Researcher: The target is a bacterial acylphosphatase, with this sequence: MKVHWKITLLGKVQGVWFRKSTQHEARKLGLTGFVKNEKDGSVYIEVEGEEAAVSEFVAWCSHGPDLASVKNVSMTKSDLEGFNSFVIA

The starting binder is a 121-residue nanobody: QWQLVESGGGLVQAGGSLRLSCTASGFTGVPIAFGWYRQTAGNEREWVAWISAGGTAKYADSVKGRFTISRDNAKNTVYLQMNSLKPEDTAVYYCAAIAENRRTGKARMYWGQGTPVTVSS

The two are predicted to dock like this:
């Protein structure tokens, strides 16, 4: 069963290799979508794939890479988009 | 309304053990993930461990081999078993959860109020 989540991460999440680490983690889990930095200092992710794998990915997002400090995670479920890969936007 | 309540903190001698519990209430489903974090005065909150809905656990390097995270989905409870405690493990320990409201399709991270742990030498 596939799901799609729109995810916003707040905290010390930019300038800490978050986007590259996210791409790596998503690809390991067979997930598609994208990650980008937002002007307000947040990291925005759309992730799509099997529900179990997305759950693992979301758990990883709660801490991120070593230099990151994730203080908040907000997510909204959405319809499938049919992404083909996981990219840095 | 989603609430997290920690328990099990206290004073313990170095080399000792404590078991922290965190119970989630006001939610009718299984949280997507639970985590434990800790914070010392003047420092940023530090990640300790997380456990996914599927039961996959991960740990910060500083606690690997000493701490074990587990969950009881029927009770919406997550545990942190802390063994071989060291003075540097002294901190306020916070439970966190990412939980979905299935009526709205929204999920967010929730934090507990924290439980103090002091490890004396």
């Amino acid at each position: 069963m596939k799901v799609h989540w729109k995810i916003t991460l707040l905290g010390k999440v930019q300038g800490v290799w978050f986007r590259k680490s996210t791409q790596h983690e998503a690809r390991k889990l067979g997930l598609t979508g994208f990650v980008k930095n937002e002007k307000d200092g947040s990291v925005y992710i759309e992730v799509e794939g099997e529900e179990a794998a997305v759950s693992e990915f979301v758990a990883w997002c709660s801490h991120g890479p070593d230099l990151a400090s994730v203080k908040n995670v907000s997510m909204t479920k959405s319809d499938l988009e049919g992404f083909n890969s996981f990219v840095i936007a | 309304q989603w609430q997290l309540v920690e328990s099990g903190g206290g004073l313990v001698q170095a080399g000792g053990s404590l078991r922290l519990s965190c119970t989630a209430s006001g939610f009718t489903g299984v949280p997507i993930a639970f985590g434990w974090y800790r914070q010392t005065a003047g420092n940023e909150r530090e990640w300790v461990a997380w456990i996914s809905a599927g039961g996959t656990a991960k740990y910060a390097d500083s606690v690997k081999g000493r701490f074990t995270i587990s969950r009881d989905n029927a009770k919406n409870t997550v545990y942190l078993q802390m063994n071989s405690l060291k003075p540097e493990d002294t901190a306020v320990y916070y439970c966190a959860a990412i939980a979905e409201n299935r009526r709205t399709g929204k999920a967010r991270m929730y934090w507990g109020q924290g439980t103090p742990v002091t490890v004396s030498s």

How does it sit on the target?

Modeller: All the structures and outcomes here are computed predictions, with no experimental check. Residues are numbered sequentially along each chain, not by an antibody scheme.

CDR3 runs alongside a target strand, with binder G105, A107 and M109 making backbone hydrogen bonds to target K77, M75 and V73, respectively. Binder E100 forms a salt bridge with target K77, and binder I98 rests against target V58 and V73. CDR1, CDR2 and part of the framework cover the target helix spanning S55 to H63.

Researcher: What does T104→I do in CDR3?

Modeller: It is predicted to be helpful, and this variant becomes the baseline. Neither residue touches the target consistently. Elsewhere, a few contacts with target S55 and E56 disappear, and binder D61 comes near the like-charged target D66, so the contacts don't explain the gain.

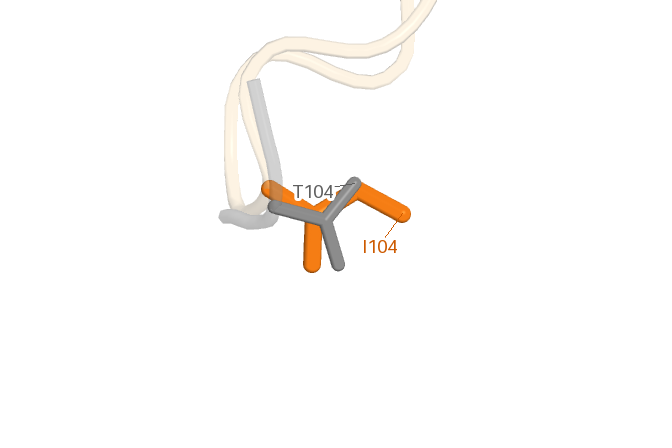
T104→I, with the old side chain in gray and the new in orange; target residues, blue in close-ups, are too distant to be drawn here. These views use one predicted model apiece and draw its polar contacts as dashes; the description keeps to bonds found in a majority of the models.

Researcher: And G105→A, next door?

Modeller: The mutation is predicted to be harmless, but brings no gain and isn't kept. The backbone hydrogen bond to target K77 survives, and binder K106 now leans on target T76. There seems to be room for a methyl group.

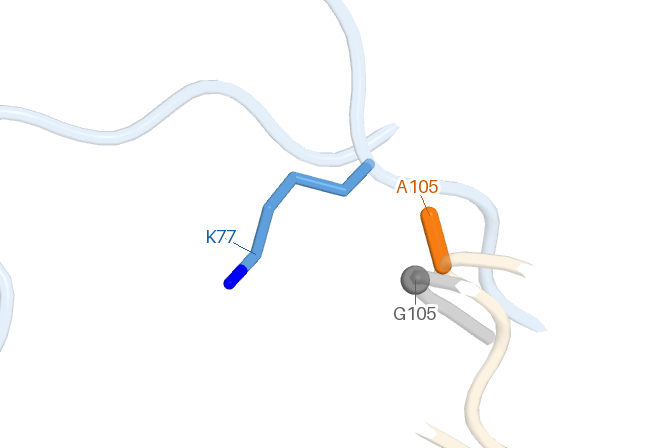
G105→A beside target K77.

Researcher: What about M109→L, further along CDR3?

Modeller: It ranks about the same, so the baseline stands. Leucine keeps both the backbone bond and the packing with target V73, while it and binder I98 lose touch with target S62. Those S62 contacts appear dispensable here.

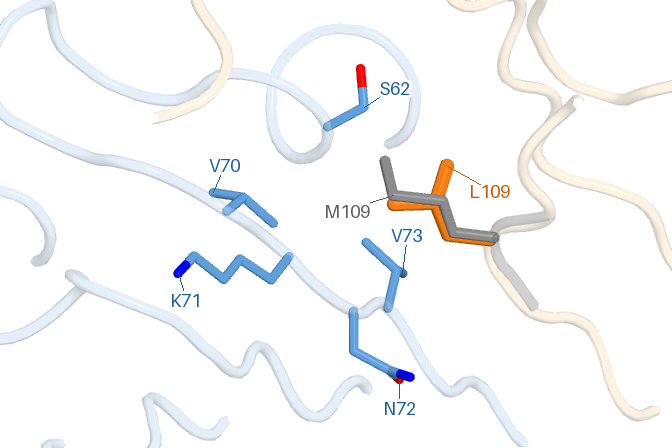
M109→L with target S62 and V70 to V73.

Researcher: How does I98→Y fare, near the start of that loop?

Modeller: Predicted affinity falls sharply. Isoleucine nestles among target V58, S62 and V73, where helix meets strand. The tyrosine variant can't be placed reliably, so its contacts are unknown; the ring may be too large for this mostly nonpolar spot.

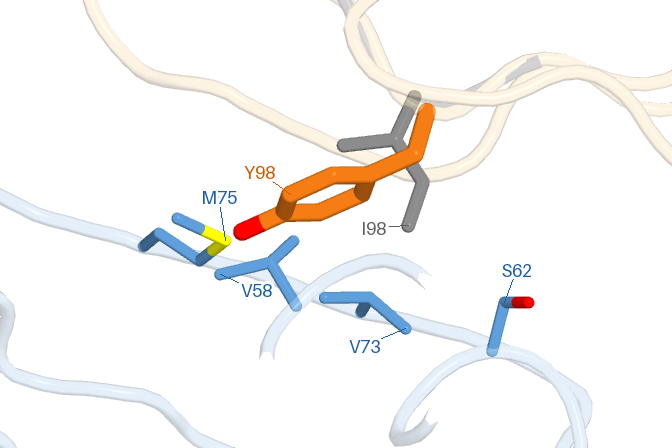
I98→Y laid onto the earlier design's pose, with target V58, S62, V73 and M75.

Researcher: What happens with E100→Y?

Modeller: The modelled interaction gets weaker. This CDR3 glutamate lies against target W5 and pairs with the positive charge of target K77, whereas tyrosine finds no lasting partner. Binder G105 also loses its backbone bond to that lysine, and binder S52 its hydrogen bond to target E56.

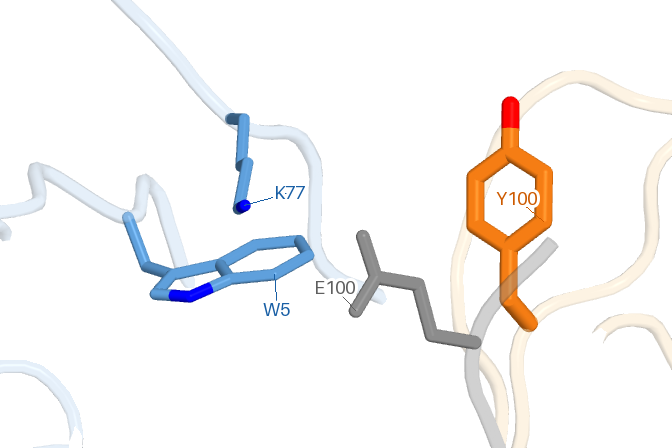
E100→Y with target W5 and K77.

Researcher: And E100→L?

Modeller: That ranks far worse. Leucine still touches target W5, though binder A107 no longer does, and it cannot form the salt bridge. Both replacements remove the negative charge, which suggests that nonpolar contact is no substitute for pairing with target K77.

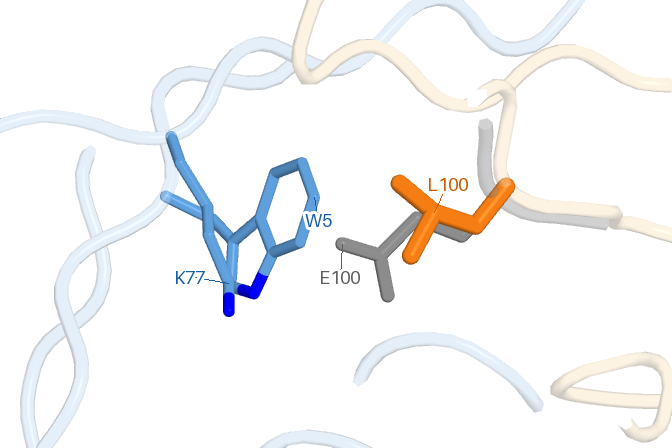
E100→L with target W5 and K77.

Researcher: What does K106→T change?

Modeller: Predicted affinity holds level, and lysine stays. Either residue only grazes target W5, M75 and T76, so this CDR3 side chain probably contributes little.

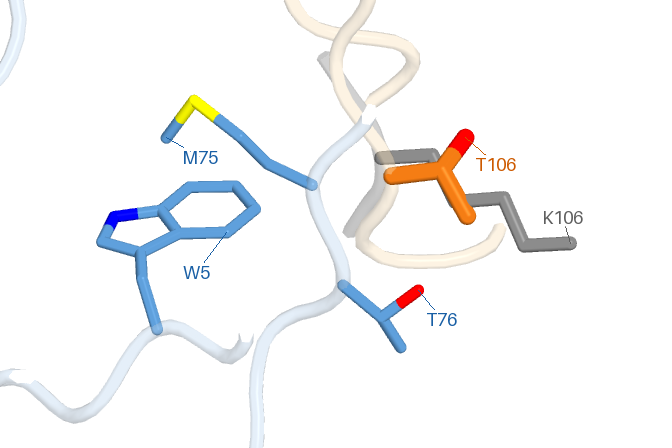
K106→T near target W5, M75 and T76.

Researcher: How about M109→V?

Modeller: It is predicted to be very harmful. Valine keeps the backbone bond and packing with target V73 but doesn't reach target S62, and binder I98 loses its own contact with V73. Leucine gives up S62 without penalty, so a likelier cause is that valine's shorter, beta-branched shape fits this junction poorly.

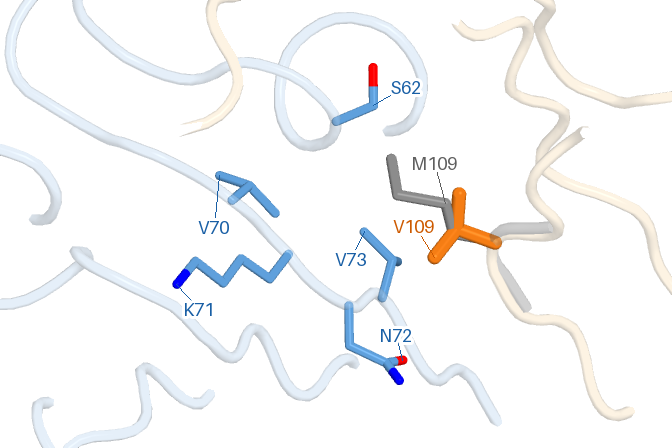
M109→V with target S62 and V70 to V73.

Researcher: And A107→W, also in CDR3?

Modeller: The variant ranks worse. Like alanine, tryptophan touches target W5 and M75 and bonds to the M75 backbone. However, binder E100 loses both its contact with target W5 and its salt bridge to target K77, so the large ring may crowd a useful neighbour.

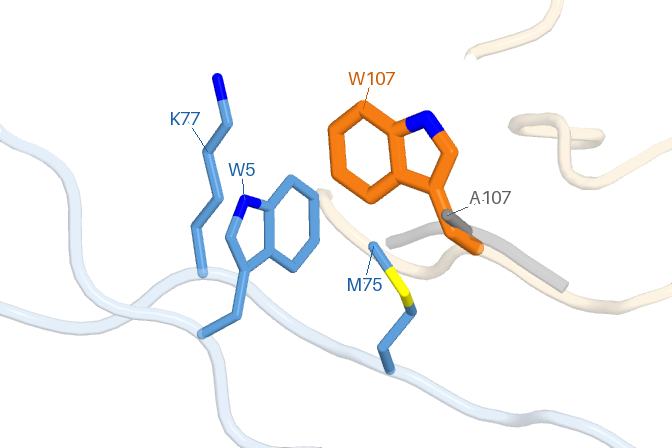
A107→W with target W5, M75 and K77.

Researcher: What comes of M109→Y?

Modeller: The modelled interaction gets much weaker. Tyrosine touches target S62, N72 and V73 and hydrogen-bonds to the S62 backbone, but the backbone bond with V73 is gone. Accommodating the ring plausibly pulls the loop away from its pairing with the strand.

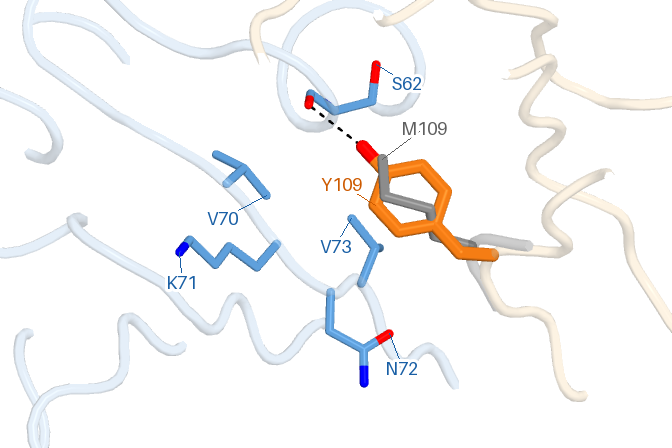
M109→Y with target S62 and V70 to V73.

Researcher: In CDR2, what does K58→W do?

Modeller: Predicted affinity rises, and the mutation joins I104 in the baseline. Lysine has no persistent contact, while tryptophan lies against A59, W60 and H63 on the target helix. Binder W50 gives up its contact with target W60 and its hydrogen bond to target H63, and gains contact with target S62. The broad new ring probably covers enough of the helix to outweigh those losses.

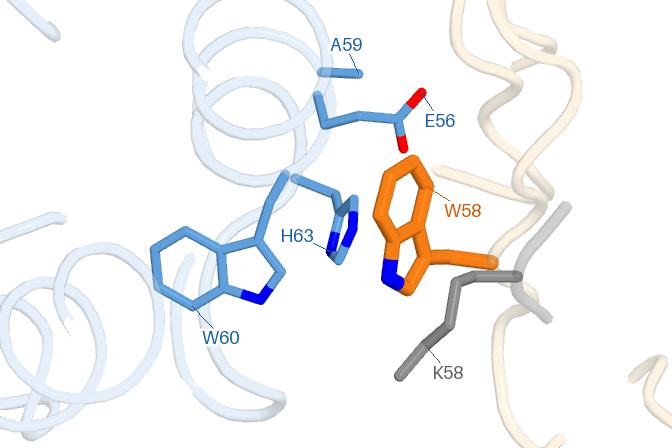
K58→W with target E56, A59, W60 and H63.

Researcher: And S52→R in the same loop?

Modeller: It ranks far worse than the new baseline. Serine sits against target E56 and hydrogen-bonds to it. Arginine offers a complementary charge, yet no dependable binding arrangement emerges. Its length may not fit, though there are no contacts to confirm that.

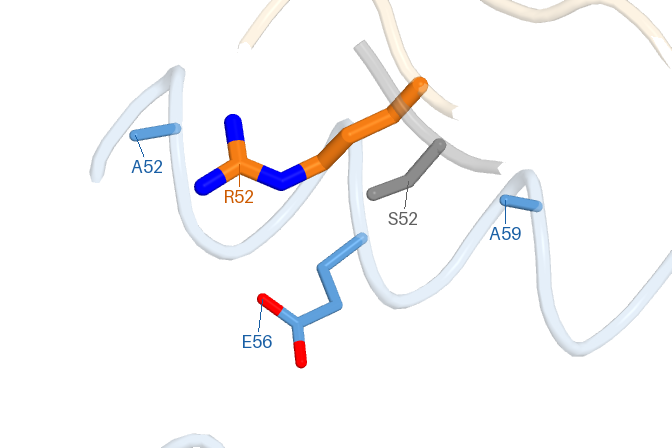
S52→R with target A52, E56 and A59.

Researcher: What is the effect of W58→N?

Modeller: It is predicted to be harmful, so tryptophan stays. Asparagine holds none of the ring's contacts with target A59, W60 and H63. Binder W50 regains its hydrogen bond to target H63, apparently without making up the difference. This supports the idea that the ring's packing matters.

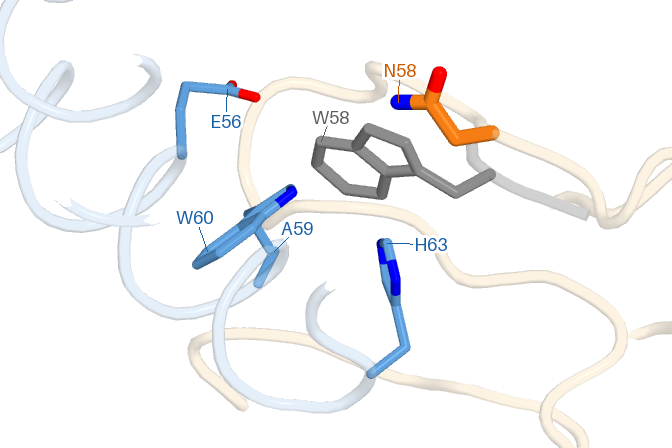
W58→N with target E56, A59, W60 and H63.

Researcher: Back in CDR3, how does A107→Y do?

Modeller: Predicted affinity falls steeply. Tyrosine keeps the contact with target W5 and the backbone bond to target M75, and adds packing against M75, but binder G105 loses its backbone bond to target K77. Both aromatic replacements here disturb a neighbour's hold on that lysine, suggesting that this position suits a small residue.

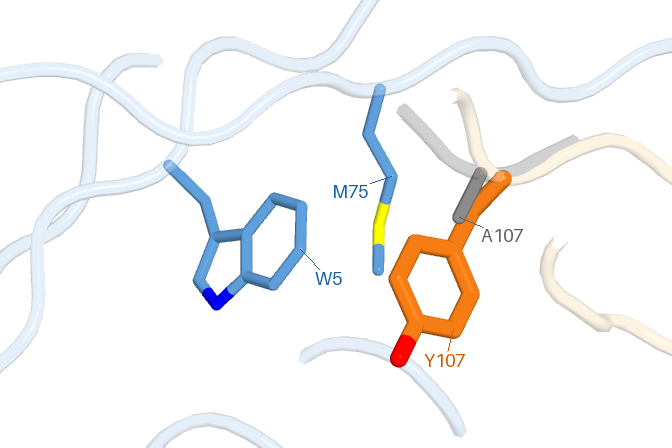
A107→Y with target W5 and M75.

Researcher: What does M109→V do on this baseline?

Modeller: The modelled interaction again gets weaker. Methionine and valine both touch target V73 and bond to its backbone, so the contacts don't explain the drop. Still, valine is now disfavored in two backgrounds.

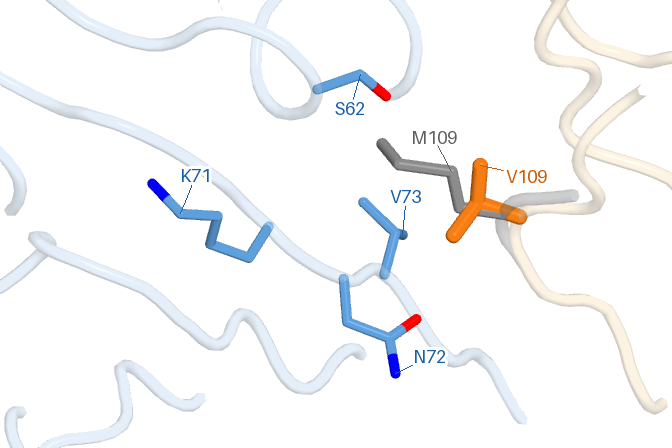
M109→V with target S62, K71, N72 and V73.

Researcher: And W50→V, in CDR2?

Modeller: That ranks better and is carried into the baseline. Tryptophan touches target S62 and H63 and hydrogen-bonds to the S62 backbone; valine instead sits against target A59 and H63. Further away, binder R45 gains a backbone hydrogen bond to target S69, binder W111 bonds to the backbone of target K71, and binder M109 reaches target N72. With binder W58 already covering the helix, a smaller residue here may let the framework settle closer to the strand.

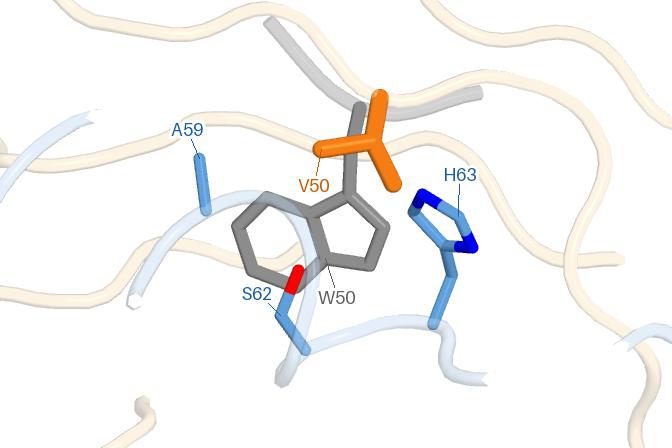
W50→V with target A59, S62 and H63.

Researcher: How does M109→Y fare with that valine in place?

Modeller: It is predicted to be harmful, and methionine stays. Tyrosine again trades the backbone bond with target V73 for a hydrogen bond to the backbone of target S62. Binder Y37 loses its own bond to that backbone, and binder R45 its bond to target S69. The strand pairing seems worth more than what replaces it.

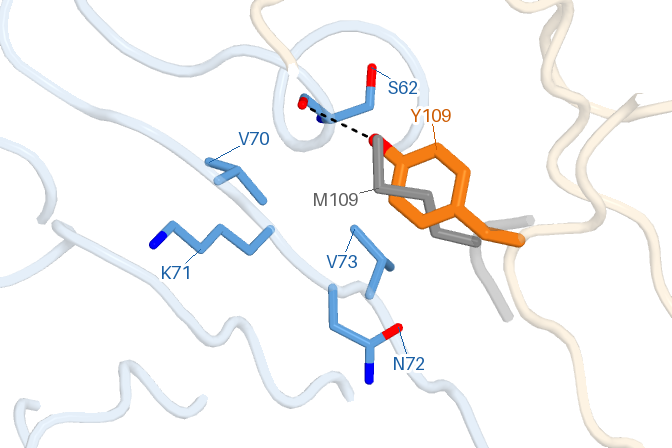
M109→Y with target S62 and V70 to V73.

Researcher: Which design is best overall?

Modeller: The one combining T104→I, K58→W and W50→V. It ranks far better than the start, and its interface is predicted with confidence. Its sequence is: QWQLVESGGGLVQAGGSLRLSCTASGFTGVPIAFGWYRQTAGNEREWVAVISAGGTAWYADSVKGRFTISRDNAKNTVYLQMNSLKPEDTAVYYCAAIAENRRIGKARMYWGQGTPVTVSS

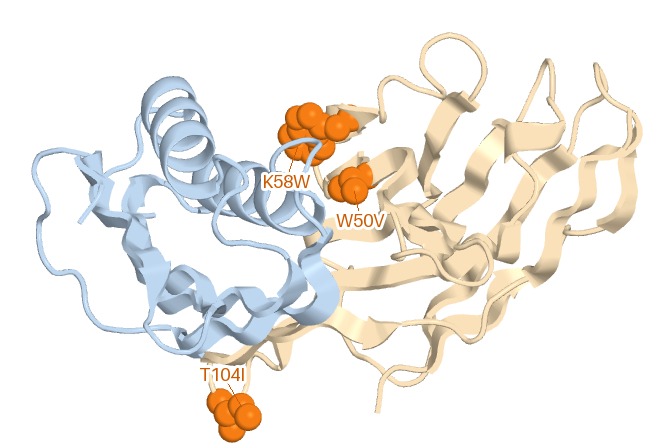
The whole final complex, with the target in pale blue, the binder in pale orange and the side chains that differ from the start as orange spheres.

Researcher: So what does this target want from a binder?

Modeller: Along the target strand, the predictions favor intact backbone pairing from binder positions 105, 107 and 109 to target K77, M75 and V73. That goes with glycine or alanine at 105, a small residue such as alanine at 107, and methionine or leucine at 109. They also favor a compact hydrophobic isoleucine at binder 98, between helix and strand, and an acidic glutamate at binder 100 to pair with target K77.

Over the target helix, they favor a broad tryptophan at binder 58, a smaller valine alongside it at 50, and a small, polar serine at 52 facing target E56. Isoleucine is preferred to threonine at binder 104 for no evident structural reason, while 106 accepts lysine or threonine.

The binder changes they disfavor are tyrosine at 98, leucine or tyrosine at 100, large aromatic rings at 107, valine or tyrosine at 109, arginine at 52, and lysine or asparagine at 58. Added bulk is expected to help where it covers available helix surface, and to hurt where it disrupts the strand pairing or the salt bridge.